Mutating a nanobody against Regulator of free ubiquitin chains 1

The target is Regulator of free ubiquitin chains 1 from Vanderwaltozyma polyspora: MFIGMKSSSQLRQEALEYTYNANTPLKIYLKVCVSILDKAQLEFQKGDIFSAYVLYYRYADLIANKLSDHSELALVAERDQTVLHREEYYQLVKLELPAVLKIVEDLQKNIDLDYNKIQLSLSKNIAKQQKKPNHVSEPVLLPKTFNENRFNQSISFFNNMNSNITLENKMHGNNNNNTHQELLYPELPTLSNASYI

The starting nanobody, numbered sequentially rather than by an antibody scheme: EVQLVESGGGLVQPGGSLRLSCAASGFTIGYFLMSWVRQAPGKGLEWIGRIQLWGITDYNPSLKSLVTISRDNSKNTLYLQMNSLRAEDTATYYCARMIGGPSQLLDPDNIWGQGTTVTVSS

A model of the two together, with the target as the first chain:
């Protein structure tokens, strides 16, 4: 597969590759949740959409599908220290989780849109493989002036994939990866939960 | 403003099947753990199962072969399919937004519907 050609399904499999230990205290997992979310936001700000999606998805899975069965959530005496951690967890479920899930949905749409555009472009290139005659005009006769641009570095990687002629991969309207910033990601409501306390 | 409204209950003969619906408003059903719980006359609450994120379902082992939980996010609706119904399945069936699993049936943060009654009788 080409670099950068990951579907959201592949990324979801990656996101679920983590270990959950039911004996670990809830307090520790609440700190882990803060750490995952902070890293997801950092990767998103850096433009690494794949890493951001994986981390947001993992955050949501840990909170909703794993921690929901944590033994410290069972009803206990009201003055127990664990009451504070249960209330912090409830705030994550009611406030942060919905916001993160919206981010996950928006990122998934963009990732799958880009993936489908690449698949369509590959299909078209196979269908019109013969559009170039052998070497009609000596296009290589460019006086070796130009390769001083960075063109060589990006091309060498793609050429390793299969010597295919993916000529006009100016994908229609998608040379921008369409990951516009129409996605608005406000700061998630953090429980003023001092993360590692 | 958060509401859950169950429907689809009624009289059904033994061996029959029934699908209950739970319409949610005030929140997005796919963002929360959603559960079905039932209460037979004169008995306590019995957790039937839940649907988690990503569509993962989790069932009471004693009921697993008889029930299927699903949801339709475009209609914001949760479903309970019940098959091979018996007289002991007569109960009021509740849809709930629960914070956790069966250990949290009495948690005050749970959100409940009014219930729909299923009677299995010939």
């Amino acid at each position: 597969m080409f670099i950068g050609m990951k579907s959201s399904s592949q990324l979801r499999q990656e996101a679920l590759e983590y270990t959950y230990n039911a004996n670990t205290p809830l307090k520790i997992y609440l700190k882990v949740c803060v750490s995952i979310l902070d890293k997801a936001q950092l990767e998103f700000q850096k433009g690494d959409i794949f890493s951001a999606y994986v981390l947001y998805y993992r955050y949501a899975d840990l909170i909703a599908n794993k921690l929901s069965d944590h033994s410290e959530l069972a009803l206990v005496a009201e003055r127990d220290q664990t009451v504070l951690h249960r209330e912090e967890y409830y705030q994550l479920v009611k406030l942060e989780l919905p916001a993160v899930l919206k981010i996950v949905e928006d990122l998934q749409k963009n990732i799958d849109l880009d993936y489908n555009k690449i698949q369509l472009s590959l299909s078209k290139n196979i269908a019109k493989q013969q559009k170039k005659p052998n070497h009609v005009s000596e296009p290589v006769l460019l006086p070796k002036t130009f390769n001083e641009n960075r063109f060589n570095q990006s091309i060498s990687f793609f050429n390793n994939m299969n010597s295919n002629i993916t000529l006009e991969n100016k994908m229609h309207g998608n040379n921008n990866n369409n990951t516009h910033q129409e996605l608005l990601y406000p700061e998630l409501p953090t429980l003023s939960n001092a993360s590692y306390i | 403003e958060v509401q859950l409204v169950e429907s689809g209950g009624g009289l059904v003969q033994p061996g029959g099947s029934l699908r209950l619906s739970c319409a949610a408003s005030g929140f997005t059903i796919g963002y929360f753990l959603m559960s079905w719980v039932r209460q037979a006359p004169g008995k306590g609450l019995e957790w039937i199962g839940r649907i988690q994120l990503w569509g993962i379902t989790d069932y009471n082992p004693s009921l697993k072969s008889l029930v299927t939980i699903s949801r339709d996010n475009s209609k914001n609706t949760l479903y309970l399919q019940m098959n091979s119904l018996r007289a002991e399945d007569t109960a009021t069936y509740y849809c709930a937004r629960m914070i956790g699993g069966p250990s949290q049936l009495l948690d005050p943060d749970n959100i409940w519907g009014q219930g729909t009654t299923v009677t299995v009788s010939s």

All structures and changes in binding described here are computed predictions, not laboratory measurements.

1. Binder Leu33 rests against target Ala64, and binder Gln52 against target Asn65. What follows from serine in place of Leu33 and arginine in place of Gln52? Prediction: The modelled interface improves greatly, and this design becomes the current lead. Ser33 has no stable contact, while Arg52 hydrogen-bonds to the target's Asn65 backbone and forms a salt bridge with its Asp69. Charge pairing, reduced bulk at position 33, or both could be responsible.

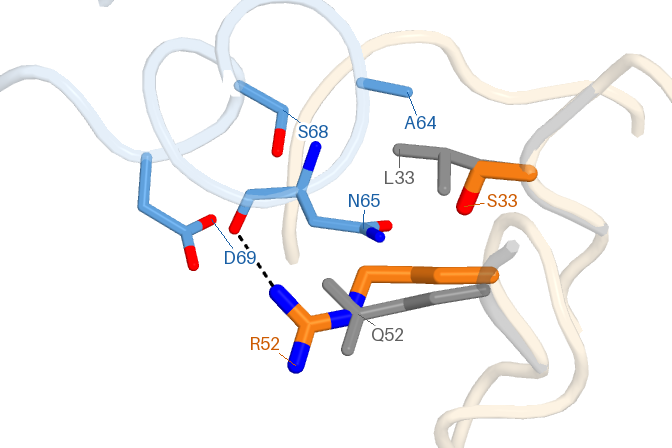
Arginine in place of Gln52 and serine in place of Leu33, with old side chains gray, new ones orange, and target Ala64, Asn65 and Asp69 blue. The close-ups each come from a single predicted structure, whose polar contacts are dashed; the text goes by what most predictions agree on, which may be fewer bonds.

2. Binder Trp54 lies against target Tyr57, Ala60, Asp61 and Leu101, while binder Asp107 pairs with target Arg86 and hydrogen-bonds to target Tyr90. How do valine in place of Trp54 and tryptophan in place of Asp107 fare? Prediction: They are expected to hurt badly and are dropped. No reliable binding arrangement emerges. Valine probably cannot cover the same surface, and tryptophan cannot replace a charge.

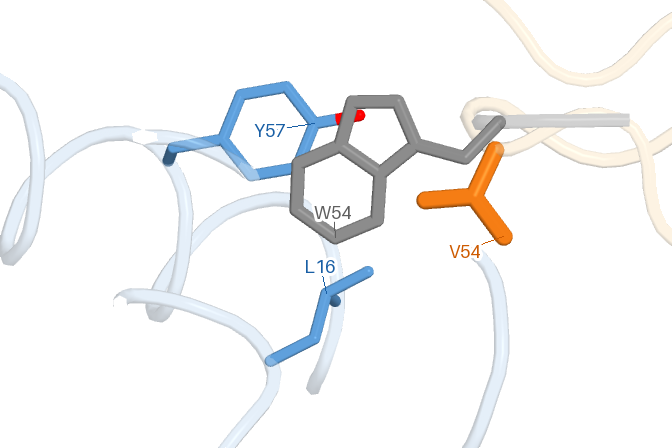
Valine in place of Trp54, with target Leu16 and Tyr57.

3. Binder Arg52 engages target Asn65 and Asp69, while binder Gln104 grazes target Leu73, Ala74 and Tyr90. What about glutamine in place of Arg52 and tyrosine in place of Gln104? Prediction: The pair is predicted to be deleterious, so the current lead stays. Gln52 touches target Asn65 and hydrogen-bonds to target Ser68. Tyr104 bonds to that serine's backbone and leans on target Leu73 and Ala74. Contacts lost elsewhere, with target Val93, Pro98 and Lys102, may outweigh these gains.

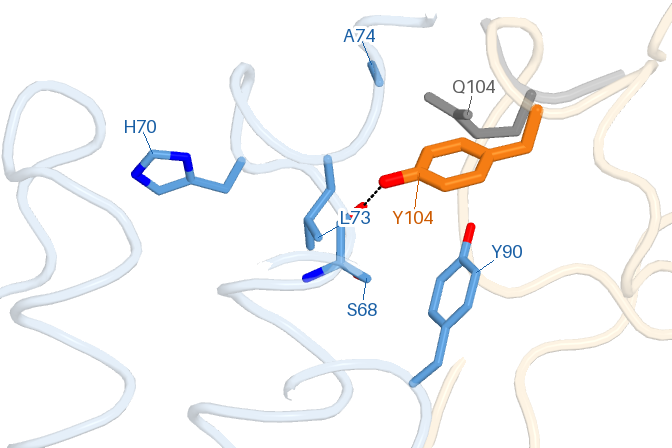
Tyrosine in place of Gln104, with target Ser68, Leu73 and Ala74.

4. Binder Tyr31 covers target Pro98, Leu101 and Lys102 and hydrogen-bonds to target Glu105. Binder Asp109 touches target Tyr90 and pairs with target Lys94. What do methionine in place of Tyr31 and isoleucine in place of Asp109 do? Prediction: The modelled interface deteriorates sharply, and neither is kept. The nanobody's placement becomes uncertain, perhaps because a hydrogen-bonding ring and a salt bridge vanish together.

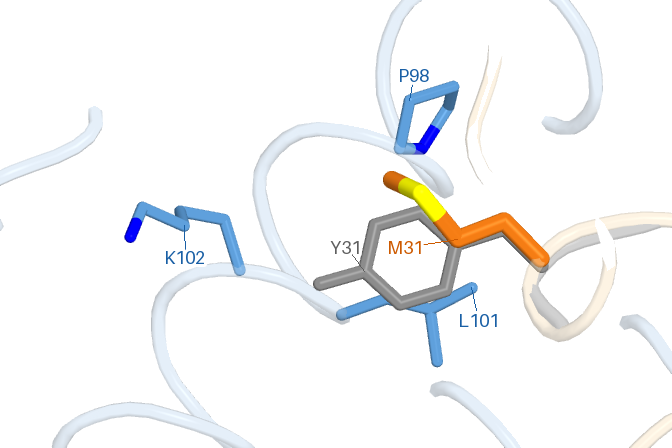
Methionine in place of Tyr31, with target Pro98, Leu101 and Lys102.

5. Binder Trp54 occupies the patch around target Tyr57, and binder Ile56 touches target Asn65. What happens with valine in place of Trp54 and serine in place of Ile56? Prediction: The mutations are predicted to be strongly deleterious and are discarded. No dependable complex appears. Both side chains shrink, which likely strips hydrophobic packing from CDR2, the second binding loop.

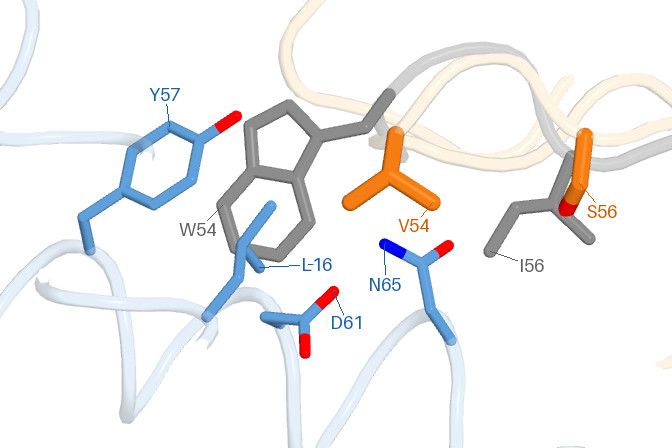
Valine in place of Trp54 and serine in place of Ile56, with target Tyr57, Asp61 and Asn65.

6. Binder Ile99 sits against target Tyr90, Val93 and Lys94, and binder Ser103 brushes target Ala74. How does the design respond to leucine in place of Ile99 and glycine in place of Ser103? Prediction: This round is expected to hurt, leaving the current lead in place. Leu99 keeps the same partners and Gly103 has no lasting one. The salt bridge from binder Asp107 to target Arg86 disappears, possibly because altered branching or added flexibility unsettles the CDR3 loop.

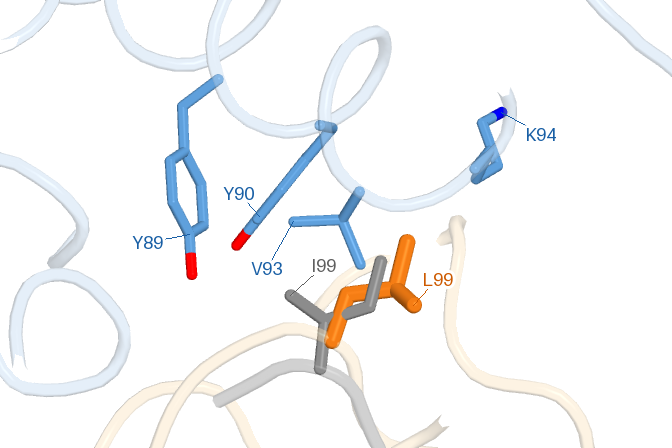
Leucine in place of Ile99, with target Tyr90, Val93 and Lys94.

7. Binder Arg52 pairs with target Asp69, and binder Gln104 skims target Leu73, Ala74 and Tyr90. What comes of glutamine in place of Arg52 and arginine in place of Gln104? Prediction: The combination is predicted to be neutral and is not adopted. Gln52 trades the salt bridge for a hydrogen bond to target Ser68. Arg104 settles against target Leu73 and Ala74, but repulsion from target Arg86 may offset that packing.

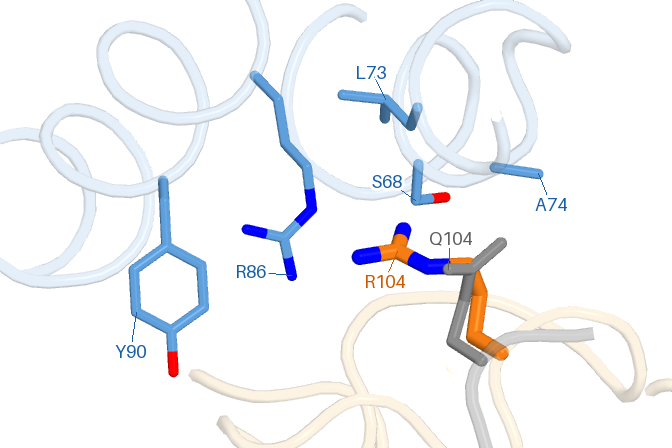
Arginine in place of Gln104, with target Leu73, Ala74 and Arg86.

8. Binder Arg52 and Asp109 form salt bridges with target Asp69 and Lys94, respectively. What is the effect of glutamine in place of Arg52 and glutamate in place of Asp109? Prediction: The modelled interface holds about level, and the current lead stands. Gln52 hydrogen-bonds to the target's Ser68 and Ala64 backbone, plausibly compensating for its lost charge. Glu109 preserves the Lys94 bridge, though near the like-charged target Glu87.

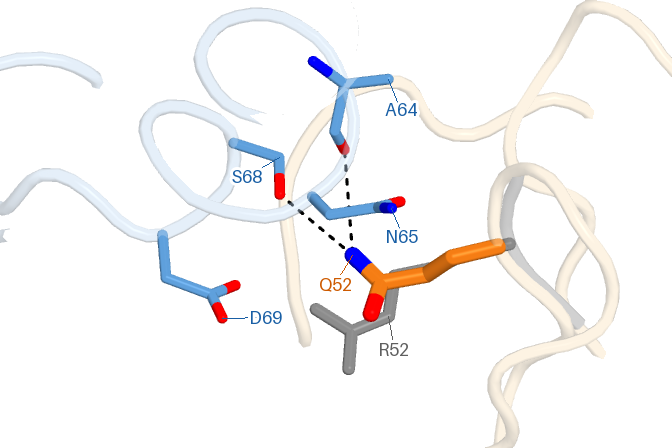
Glutamine in place of Arg52, with target Ala64, Asn65, Ser68 and Asp69.

9. Binder Arg52 contacts target Asn65 and Asp69, and binder Asp107 contacts target Arg86 and Tyr90. How do glutamine in place of Arg52 and asparagine in place of Asp107 compare? Prediction: Little change is expected, and neither is carried forward. Gln52 still touches Asn65, and Asn107 retains the hydrogen bond to Tyr90. Both salt bridges are gone, suggesting that neither is essential.

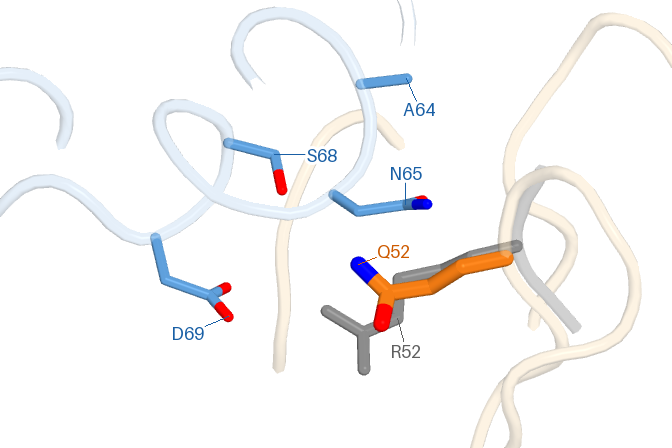
Glutamine in place of Arg52, with target Asn65 and Asp69.

10. Binder Asp107 and Asp109 both touch target Tyr90 and pair with target Arg86 and Lys94, respectively. What results from tryptophan in place of Asp107 and methionine in place of Asp109? Prediction: The modelled interface deteriorates severely, and both are dropped. The nanobody shifts, bringing Trp107 against target Ser192 and Tyr196, and Met109 against target Leu188. Hydrophobic side chains seem poorly suited to the basic residues at the original site.

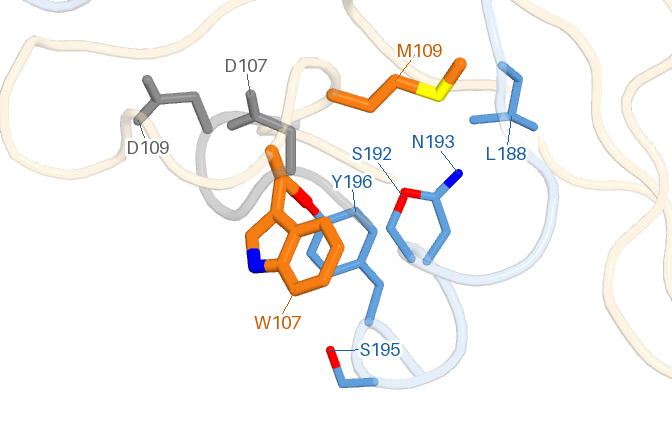
Tryptophan in place of Asp107 and methionine in place of Asp109, with target Leu188, Ser192 and Tyr196.

11. Binder Gly100 just reaches target Ser68, while binder Asp109 meets target Tyr90 and Lys94. What about glutamine in place of Gly100 and valine in place of Asp109? Prediction: This pair is expected to hurt greatly and is set aside. The nanobody cannot be placed with confidence. Losing the acid at 109 is a plausible cause, as in rounds 4 and 10, although that loss is never tested alone.

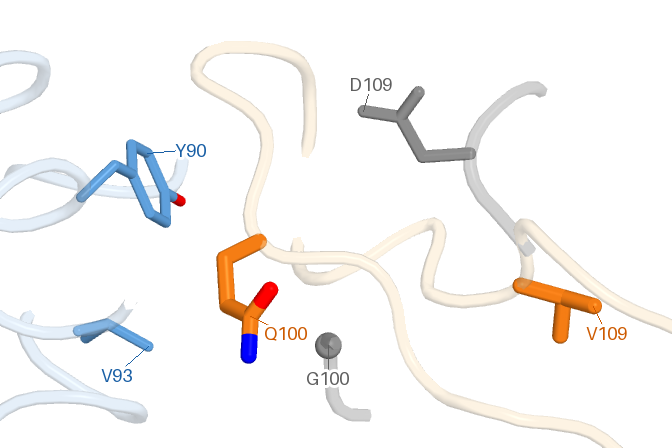
Glutamine in place of Gly100 and valine in place of Asp109, with target Tyr90 and Val93.

12. Binder Leu53 nestles against target Ala60, Ala64 and Leu101, beside binder Trp54 on target Tyr57. What do methionine in place of Leu53 and tyrosine in place of Trp54 bring? Prediction: They are predicted to be highly deleterious, and the current lead remains. No convincing binding geometry is found, so this patch may need particular shapes as well as hydrophobic or aromatic character.

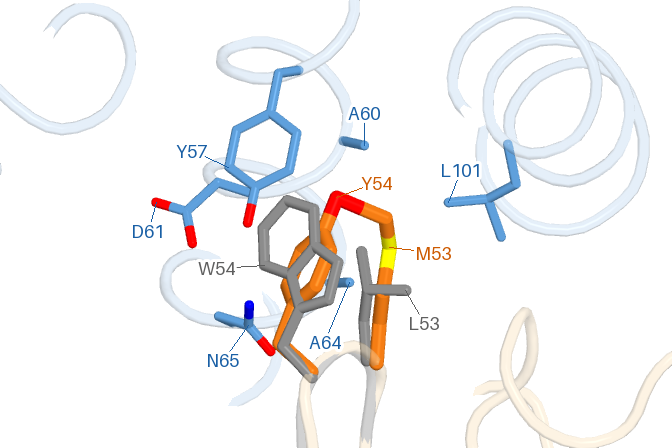
Methionine in place of Leu53 and tyrosine in place of Trp54, with target Tyr57, Ala60, Ala64 and Leu101.

13. Binder Phe32 touches target Pro98, and binder Leu53 touches target Ala60, Ala64 and Leu101. What follows from leucine in place of Phe32 and valine in place of Leu53? Prediction: The modelled interface deteriorates greatly, so neither is retained. Leu32 only grazes target Val93, and Val53 no longer reaches Ala60. The smaller side chains probably leave gaps over this nonpolar surface.

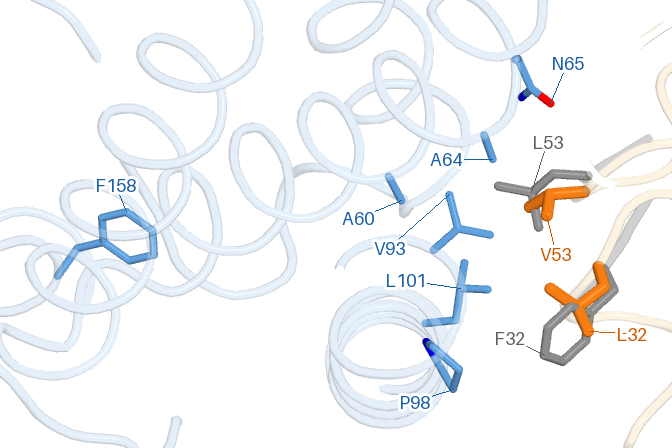
Leucine in place of Phe32 and valine in place of Leu53, with target Ala60, Ala64, Val93 and Pro98.

14. Binder Ser33 lacks a consistent partner, while binder Asp109 meets target Tyr90 and Lys94. How do asparagine in place of Ser33 and glutamate in place of Asp109 fare? Prediction: They are expected to help slightly, and both enter the current lead. Asn33 hydrogen-bonds to the target's Ala64 backbone, and Glu109 keeps both partners despite nearby target Glu87. The new hydrogen bond may explain the gain, but its effect is not isolated.

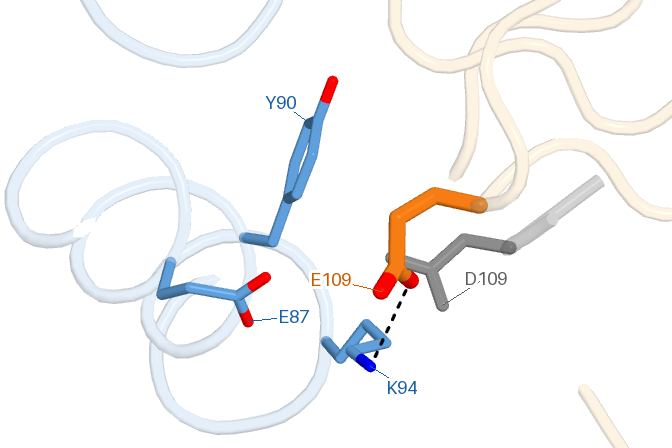
Glutamate in place of Asp109, with target Glu87, Tyr90 and Lys94.

15. Binder Ile29 makes no sustained target contact, and binder Gln104 now rests on target Leu73. What happens with leucine in place of Ile29 and tyrosine in place of Gln104? Prediction: The pair is predicted to be slightly beneficial and joins the current lead. Leu29 remains unengaged. Tyr104 lies against target Leu73 and Ala74 and hydrogen-bonds to the backbones of target Ser68 and His70. Its ring and hydroxyl appear to suit this site, though round 3 suggests that any benefit depends on accompanying residues.

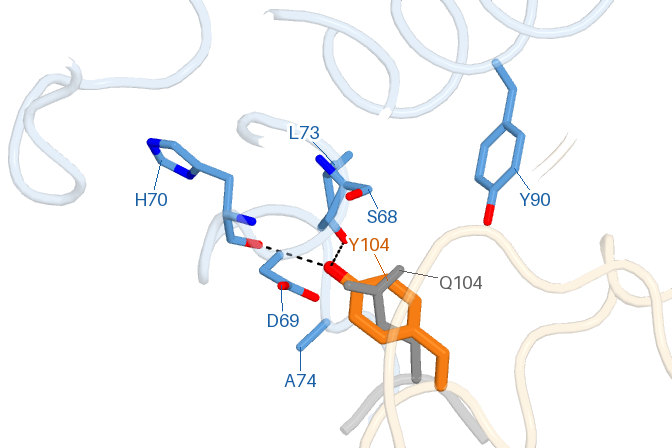
Tyrosine in place of Gln104, with target Ser68, His70, Leu73 and Ala74.

16. Binder Arg97 lightly touches target Lys94, and binder Gly100 skims target Ser68 and Asp69. What comes of glutamine in place of Arg97 and tryptophan in place of Gly100? Prediction: The modelled interface deteriorates, and both are discarded. Gln97 hydrogen-bonds to Lys94, and Trp100 contacts target Leu73, Arg86, Tyr89 and Tyr90. However, binder Phe32, Ile99 and Tyr104 each lose a contact, so the bulky ring may displace established interactions.

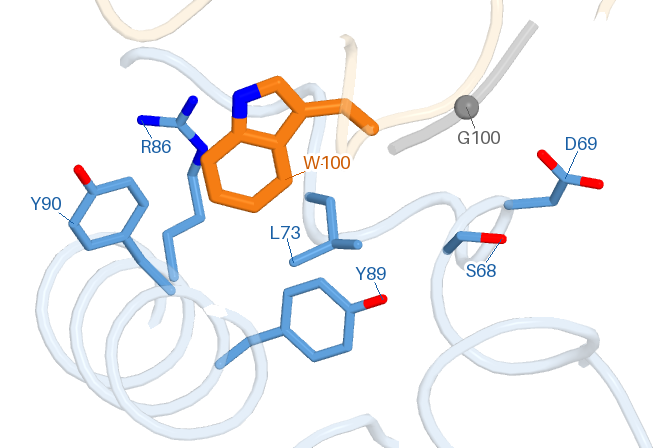
Tryptophan in place of Gly100, with target Leu73, Arg86, Tyr89 and Tyr90.

The best design comes from round 15 and carries Leu29, Asn33, Arg52, Tyr104 and Glu109. Its interface is confidently modelled and predicted to be far better than the starting one.

Its sequence: EVQLVESGGGLVQPGGSLRLSCAASGFTLGYFNMSWVRQAPGKGLEWIGRIRLWGITDYNPSLKSLVTISRDNSKNTLYLQMNSLRAEDTATYYCARMIGGPSYLLDPENIWGQGTTVTVSS

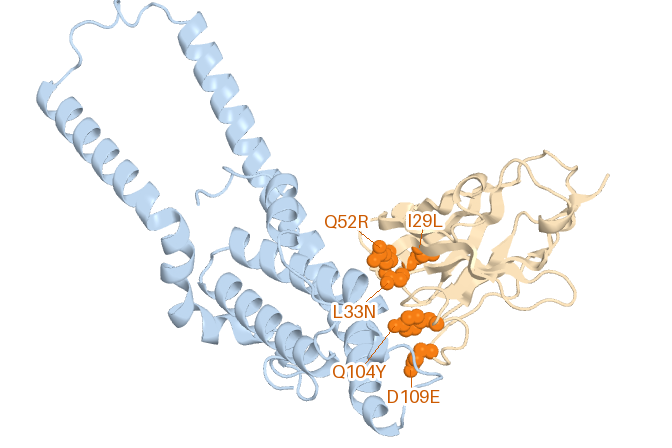
The final complex, with the target pale blue, the binder pale orange and side chains that differ from the start as orange spheres.

The predictions favor a binder that covers the target's helical surface around Tyr57, Ala60, Pro98 and Leu101 with large, well-fitted side chains: aromatic Tyr31, Phe32 and Trp54, and aliphatic Leu53. They also favor keeping binder Ile99 against target Tyr90 and an acid at binder position 109 facing target Lys94. Binder Asn33, Arg52 and Tyr104 supply hydrogen bonds to the target backbone, and positions 52 and 107 appear to tolerate uncharged polar residues.

The predictions disfavor shrinking or reshaping the binder's hydrophobic anchors, putting nonpolar residues at 107 or 109, and adding bulk at Gly100. Since every round pairs two mutations, these preferences for single positions remain inferences.